A lysine projecting from a helix is the most distinctive residue of this site, where it sits among largely nonpolar neighbours. The target is a bacterial coenzyme Q-binding protein COQ10 START domain-containing protein, and the binder is an antibody Fv.

Target sequence: MSAIPKVGWYTPATPNRSLPTHNAMPNVKTSVWINAPLDKVYAIARDNRSFPEFMEDVDSLEVTSETETTVVSDWVGRVPAFNLKVRWTQEDVWNHDTNTCTFTQVKGDYDKMVGSWQFTAEDDGTRFDSVLDYEYSVPGLGPLVGKVIYGLVVKNMEGVLGAIKKRAETQA

Starting binder: VH: QVQLQESGPGLVKPSQTLSLTCSFSGFSLSTDFVAVGWIRQPSGKGLEWLAHIFWDDDKAYNPSLKSRLTISKDTSKNQVSLKITSVTAADTAVYFCAHMDNFRLAIDYWGQGTLVTVSS VL: DIQMTQSTSSLSASVGDRVTITCRASQSTYATVNWYQQKPGKAVKLLIYYTDKLQSGVPSRFSGSGSGTDYTLTISSLQQEDFATYFCQQSLGRLLTFGQGTKLEIK

Folding the sequences together gives this model.
């Protein structure tokens, strides 16, 4: 249950000098081992239109451009406690030779957002590693709001990895 | 289900360090998105927040008291500790351990409280 | 930072009455006001979070409302067990702050 401020309700390029985040830039690392072959896990992870179902307080994800290696999508999330919406455009770049995805905000409400997914064959299964680095400040709100947002980001990433694991292990 | 129990010295002399322990059960202060902290209430007075420690070891302190406060956790023992240095009679209060759900920003479970008296 | 003011320190009422307790914030809290009940010898209990969300296990006679700087807790039909002290609280600022409390007494 959360929303992040939307573009148009904020001055997008204005730095938030009144709300320092805890630590420098939040880094979210999540990893899961999946009892399924890498090619199966990778294919399921690339089918990303259902991911908002596993991300609390994401209102929408709309794919606006898609090629064999690149997906561009528009996101709307919310921080319900503060009745705030957050909008951003995300570019996902898949490298099929290394079984990686790098994703970044190309425009939107984050000060910075970049991350990666790595799929590695391990012990007859797949290790799925996720890393996200982001910087986000909400003007006029205290540091506990940043902690709520951090918790939501972590919970949502764990949910997506868990859903991919479940699908990979239950689809023959 | 969620339970919190405060433990403290009862009586502390001025200038000493007050040490409090909260023993808890029914949640994980490492894998659940929660915080545990301390709130105090002097006799006949209101509630004053002191500090919280989060599942990821991040900490928040009341700015007016921060130089005297240290909060820590031992997740293997399901305990949170608070130290208050250089106590005076103004630190006499009932001290509550408190569980906060990170997404509600609300103290959804409180301990029963433990009285600490600062007296010569 | 954000100060919470409960201008009424005590309030007398009878069983069955509708009771309203008010709380004013020194600046907008974006509806992040919580309400607590305190009775002697009992653990403090969360009643309402985010202005109007009822905590699990709290009777439906309790409700909350408000926006901006003005918030209220309402008990629609007062019961004997509702005589207690009530605190509002906000978490939006740099520190958690509480109102001074309103003691609800039998009259």
């Amino acid at each position: 249950m959360s929303a992040i401020p939307k573009v148009g309700w904020y001055t997008p390029a204005t730095p938030n000098r009144s709300l320092p985040t805890h630590n420098a830039m939040p880094n979210v690392k999540t990893s899961v081992w999946i009892n399924a072959p890498l090619d199966k896990v990778y294919a399921i992870a690339r089918d990303n239109r259902s991911f908002p179902e596993f991300m609390e307080d994401v209102d929408s994800l709309e794919v606006t451009s898609e090629t064999e290696t690149t997906v561009v999508s528009d996101w709307v999330g919310r921080v319900p406690a503060f009745n705030l919406k957050v909008r951003w455009t995300q570019e996902d770049v898949w490298n099929h030779d290394t079984n990686t995805c790098t994703f970044t905000q190309v425009k939107g409400d984050y000060d910075k957002m970049v991350g990666s997914w790595q799929f590695t064959a391990e012990d007859d299964g797949t290790r799925f590693d996720s890393v996200l680095d982001y910087e986000y400040s909400v003007p006029g709100l205290g540091p506990l709001v940043g902690k709520v947002i951090y918790g939501l980001v972590v919970k949502n990433m764990e949910g997506v990895l868990g859903a991919i694991k479940k699908r990979a292990e239950t689809q023959a | 289900q969620v339970q919190l129990q405060e433990s403290g010295p009862g009586l502390v002399k001025p200038s000493q360090t007050l040490s409090l322990t909260c023993s808890f059960s029914g949640f994980s202060l490492s894998t659940d998105f929660v915080a545990v902290g301390w709130i105090r209430q002097p006799s006949g007075k209101g509630l004053e927040w002191l500090a919280h420690i989060f599942w990821d070891d991040d900490k928040a302190y009341n700015p007016s008291l921060k130089s005297r406060l240290t909060i820590s956790k031992d997740t293997s023992k399901n305990q949170v500790s608070l130290k208050i240095t250089s106590v005076t009679a103004a630190d006499t209060a009932v001290y509550f351990c408190a569980h906060m759900d990170n997404f509600r920003l609300a103290i959804d479970y409180w301990g029963q409280g433990t009285l600490v008296t600062v007296s010569s | 930072d954000i100060q919470m003011t409960q201008s009424t320190s005590s309030l007398s009422a009878s069983v069955g009455d509708r009771v309203t307790i008010t709380c004013r914030a020194s600046q907008s809290t974006y509806a992040t006001v919580n309400w607590y009940q305190q009775k002697p010898g009992k653990a403090v209990k969360l009643l309402i979070y985010y202005t109007d969300k009822l905590q699990s296990g709290v009777p439906s006679r309790f409700s909350g409302s408000g926006s901006g700087t003005d918030y209220t807790l309402t008990i629609s039909s007062l019961q004997q067990e509702d005589f207690a002290t009530y605190f509002c609280q906000q978490s939006l600022g740099r520190l958690l702050t509480f109102g001074q409390g309103t003691k609800l007494e039998i009259k």

All structures and effects on binding here are computational predictions, not measurements. Numbering is sequential along each chain and follows no antibody scheme.

That lysine is target K147. At the start it forms salt bridges with heavy-chain D56 and D58, with heavy-chain F54 and W55 alongside. CDR-H3 lies against the same helix, while the light chain covers target loop residues A81, F82 and L141. Each trial is compared with the parent sequence, meaning the best design so far.

The first trial is light-chain Y30R, and the complex is predicted to be tighter than with the parent sequence. The CDR-L1 tyrosine rests against target F82 and L141, whereas the arginine only grazes these and L84. Such light contact does not explain the gain. The substitution is carried forward.

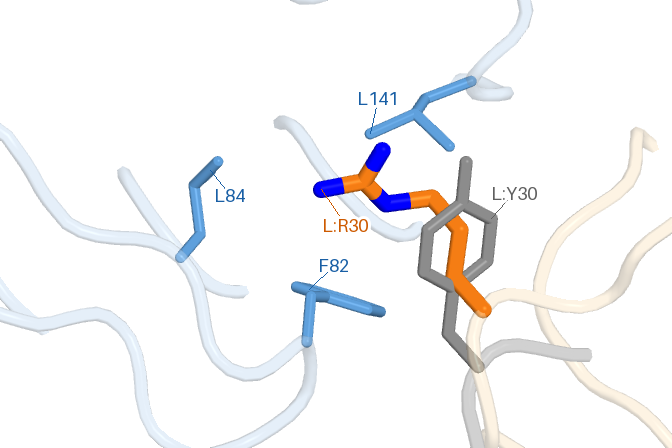
Light-chain Y30R, with the old side chain in gray, the new one in orange, and target F82, L84 and L141 in blue. Dashes in these pictures mark polar contacts in a single prediction; the discussion ignores those that don't recur across predictions.

With heavy-chain L105W, the binder is predicted to grip the target far worse. This CDR-H3 leucine fits among target F82, L144 and V148, where loop meets helix. The variant cannot be placed reliably, so I can only infer that an indole is too large for the space. The leucine stays.

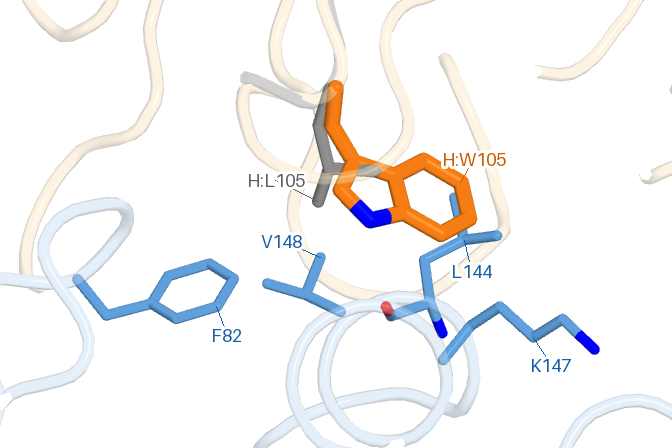
Heavy-chain L105W laid onto the parent pose, with target F82, L144, K147 and V148.

The light-chain L92S substitution is roughly neutral for predicted affinity. Serine gives up the CDR-L3 leucine's contacts with target F82 and L141 but keeps the main-chain hydrogen bond to G142, suggesting that the side chain adds little here. The parent sequence is unchanged.

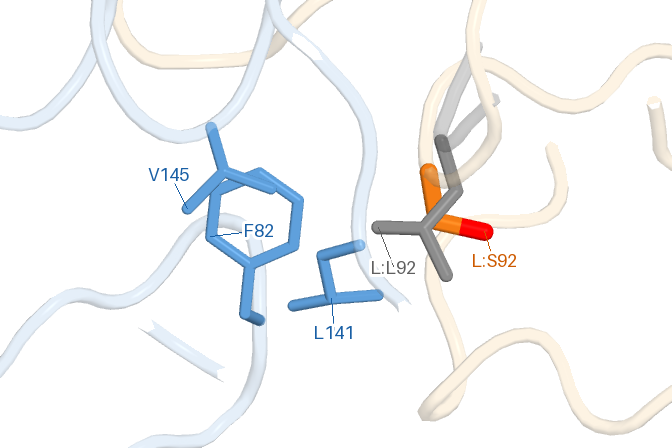
Light-chain L92S beside target F82, L141 and V145.

If the binder acquires heavy-chain L105F, the complex is expected to be much less stable. The leucine's fit against target F82, L144 and V148 gives way to an uncertain binding mode. Phenylalanine is hydrophobic too, so the trouble is probably the size and rigidity of a ring. It is not kept.

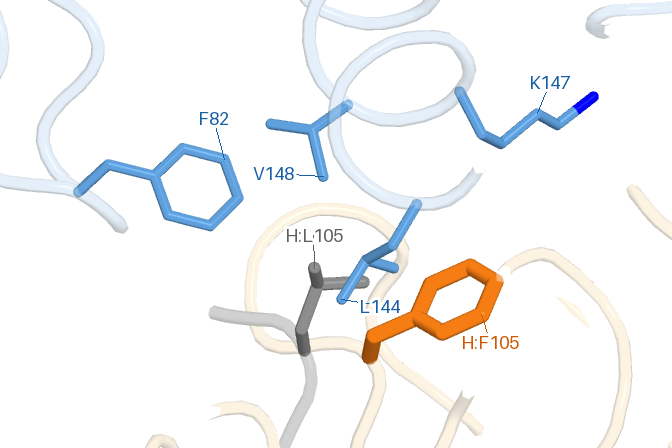
Heavy-chain L105F among target F82, L144, K147 and V148.

The complex bearing heavy-chain D56T is predicted to be far looser than the parent's. The CDR-H2 aspartate pairs with target K147, which a neutral threonine cannot do electrostatically. There is no trustworthy model of the new contacts, but the missing salt bridge is a plausible cause. The aspartate remains.

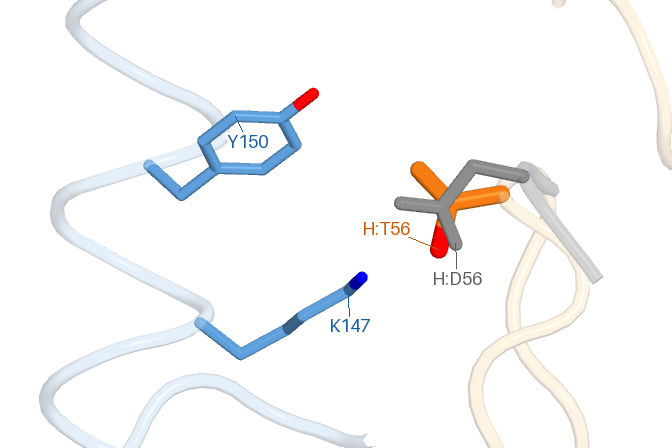
Heavy-chain D56T superimposed on the parent pose, near target K147 and Y150.

With light-chain R94Y, the modelled grip on the target improves. The CDR-L3 arginine merely brushes target P143, near the start of the helix, while tyrosine settles against it. Aromatic rings stack well on proline, and removing a positive charge from the neighbourhood of target K147 may also help. This becomes the parent sequence.

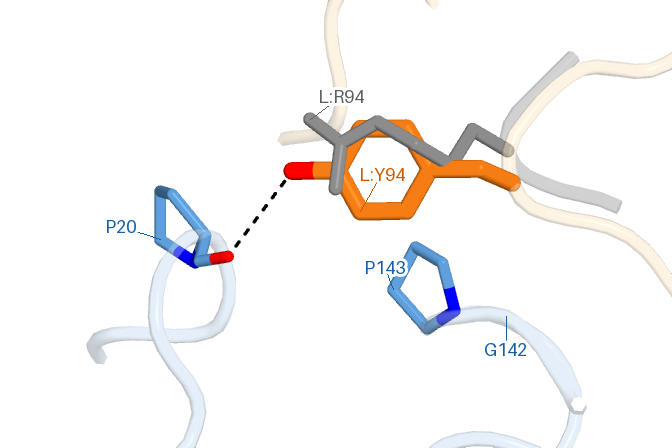
Light-chain R94Y with target P20, G142 and P143.

The heavy-chain D56Y substitution sharply reduces computed affinity. Again the carboxylate that pairs with target K147 is gone, and no dependable docking emerges. Since a small polar residue and a large aromatic one both fare badly, charge is likely what matters. The variant is dropped.

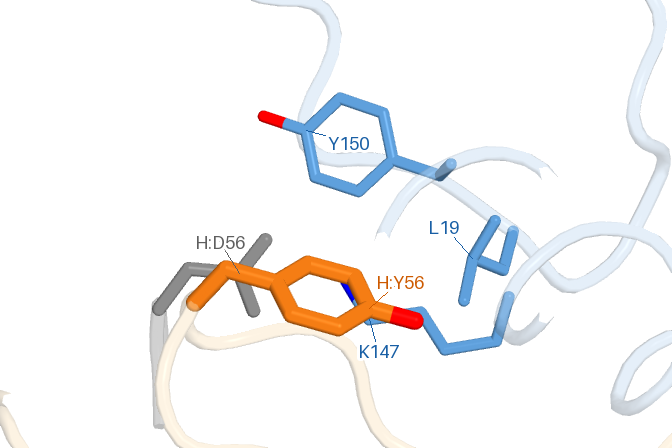
Heavy-chain D56Y laid onto the parent pose, with target L19, K147 and Y150.

Given light-chain R30K and L92S together, the complex is expected to be more stable. In the current parent, the arginine touches target L141 and hydrogen-bonds to the F82 backbone. Lysine instead lies across target F82, L84 and L141, with its own backbone bonded to N83. The serine just reaches target L144, losing the leucine's packing and its bond to G142.

The whole binder also shifts. Light-chain A31 meets target F82, and light-chain T32 gains a main-chain hydrogen bond with target A81. Heavy-chain F33 trades target K155 for Y150, and heavy-chain W55 leaves target G151. L92S alone was about neutral in an earlier background, but R30K is never tested alone, so the gain belongs to the pair. Both are kept.

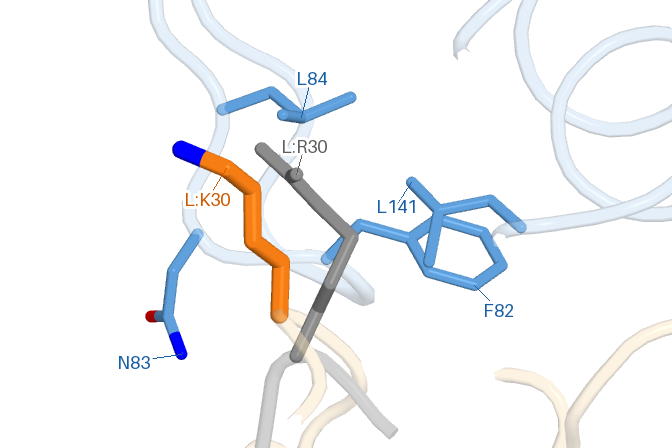
Light-chain R30K beside target F82, N83, L84 and L141.

With heavy-chain F33R and N102Q, the predicted complex is far looser than the parent's. The CDR-H1 phenylalanine covers target Y150, G151 and V154, and the CDR-H3 asparagine touches target K147 and bonds to its backbone. The variant's placement is too uncertain to interpret. Arginine may suit that flat, nonpolar stretch of helix poorly, but the two effects cannot be separated, and neither substitution is retained.

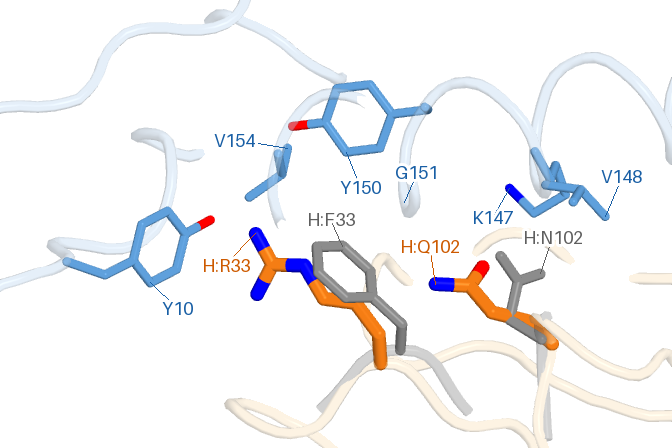
Heavy-chain F33R and N102Q superimposed on the parent pose, with target K147, V148, Y150, G151 and V154.

Carrying heavy-chain N102L and light-chain K30R, the binder is predicted to hold the target better. Leucine gives up the asparagine's hydrogen bond, stays against target K147 and adds V148. The restored arginine keeps the lysine's contacts with target F82, L84 and L141, though not the bond to N83. Extra nonpolar contact on the helix is an attractive explanation, but this trial does not isolate it. Both enter the parent sequence.

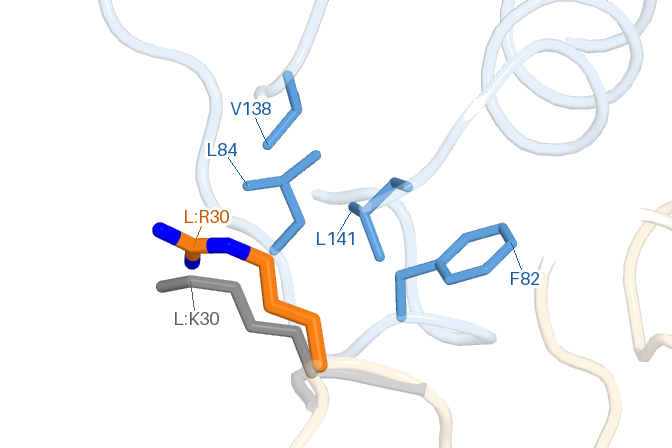
Light-chain K30R with target F82, L84, V138 and L141.

The heavy-chain L102E substitution lowers predicted affinity. Glutamate still touches target K147 but forms no salt bridge and loses V148, while heavy-chain W55 comes away from the lysine. With aspartates already pairing that charge, this position seems better used for nonpolar contact. The leucine is retained.

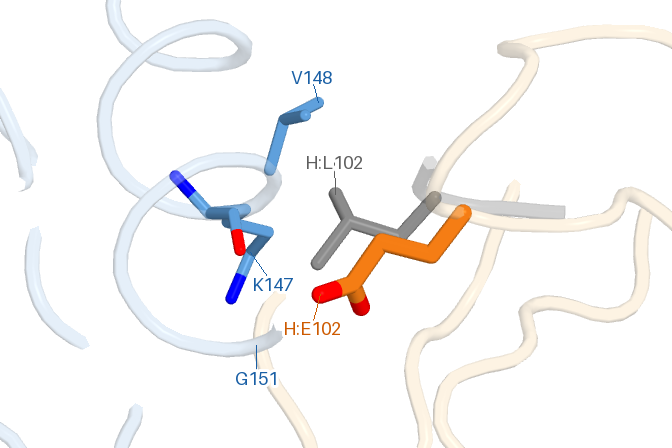
Heavy-chain L102E near target K147, V148 and G151.

Should the binder acquire heavy-chain L105F and light-chain T32L, the complex is expected to be much less stable. Phenylalanine still reaches target F82, L144 and V148, but loses the contact that the parent's leucine now makes with A81. In CDR-L1, replacing threonine exchanges packing and hydrogen bonds at target A81 for contact with F82, from which light-chain R30 and A31 withdraw. L105F was already very costly alone, so the share due to T32L is unclear. Both are discarded.

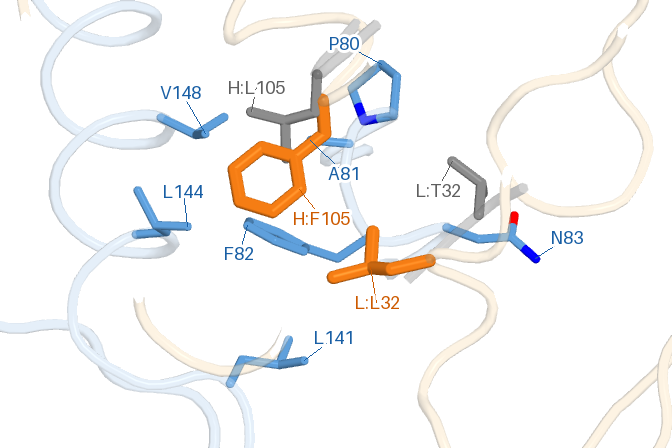
Heavy-chain L105F and light-chain T32L among target A81, F82, L141, L144 and V148.

The complex with heavy-chain F103V is computed to be looser than the parent's. This CDR-H3 phenylalanine spans target G151, L152 and K155, and valine falls short of K155. Heavy-chain L102 also loses target K147 and V148, and heavy-chain L105 loses V148. A new backbone hydrogen bond from light-chain R30 to target N83 apparently does not compensate, and the parent sequence stands.

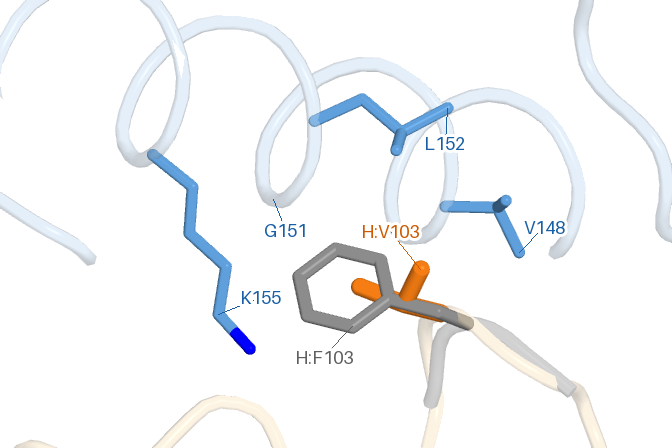
Heavy-chain F103V beside target V148, G151, L152 and K155.

With heavy-chain F103L, the predicted grip is also weaker. Leucine keeps target G151 and L152 but misses K155, and heavy-chain L102 slips off target V148. Both aliphatic replacements suggest that the ring supplies reach and helps seat the neighbouring loop residues. Phenylalanine stays.

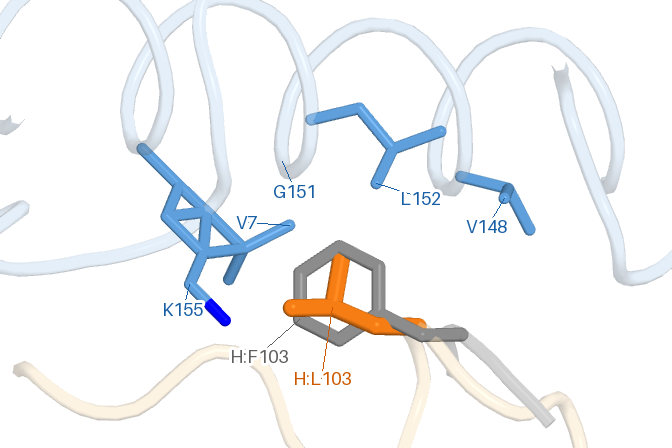
Heavy-chain F103L with target V7, V148, G151, L152 and K155.

The best design comes from the tenth trial and differs from the start by heavy-chain N102L and light-chain Y30R, L92S and R94Y. It is predicted to bind far better than the starting binder, and its interface is modelled with confidence.

Final binder: VH: QVQLQESGPGLVKPSQTLSLTCSFSGFSLSTDFVAVGWIRQPSGKGLEWLAHIFWDDDKAYNPSLKSRLTISKDTSKNQVSLKITSVTAADTAVYFCAHMDLFRLAIDYWGQGTLVTVSS VL: DIQMTQSTSSLSASVGDRVTITCRASQSTRATVNWYQQKPGKAVKLLIYYTDKLQSGVPSRFSGSGSGTDYTLTISSLQQEDFATYFCQQSSGYLLTFGQGTKLEIK

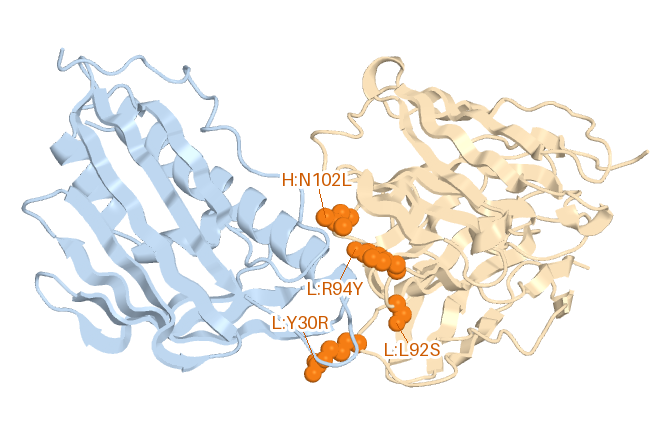
The final complex, with the target in pale blue, the binder in pale orange and the side chains that differ from the start as orange spheres.

The predictions favor a binder that both pairs and encloses target K147, using carboxylates at heavy-chain 56 and 58 and aromatic rings at heavy-chain 54 and 55. A tyrosine at light-chain 94 adds to that enclosure and also covers target P143 and L144. Of these positions, only heavy-chain 56 and light-chain 94 are tested directly. Farther along the helix, the preferred design places phenylalanines at heavy-chain 33 and 103 around target G151, and leucines at heavy-chain 102 and 105 against target V148.

On the target's loops, the models favor a long arginine or lysine at light-chain 30, lying across target F82, L84 and L141. Light-chain T32 hydrogen-bonds to target A81, and light-chain 92 can be small. In the heavy chain, the predictions argue against removing the charge at 56, putting an aromatic ring at 105, introducing glutamate at 102, using a smaller aliphatic residue at 103, or combining arginine at 33 with glutamine at 102.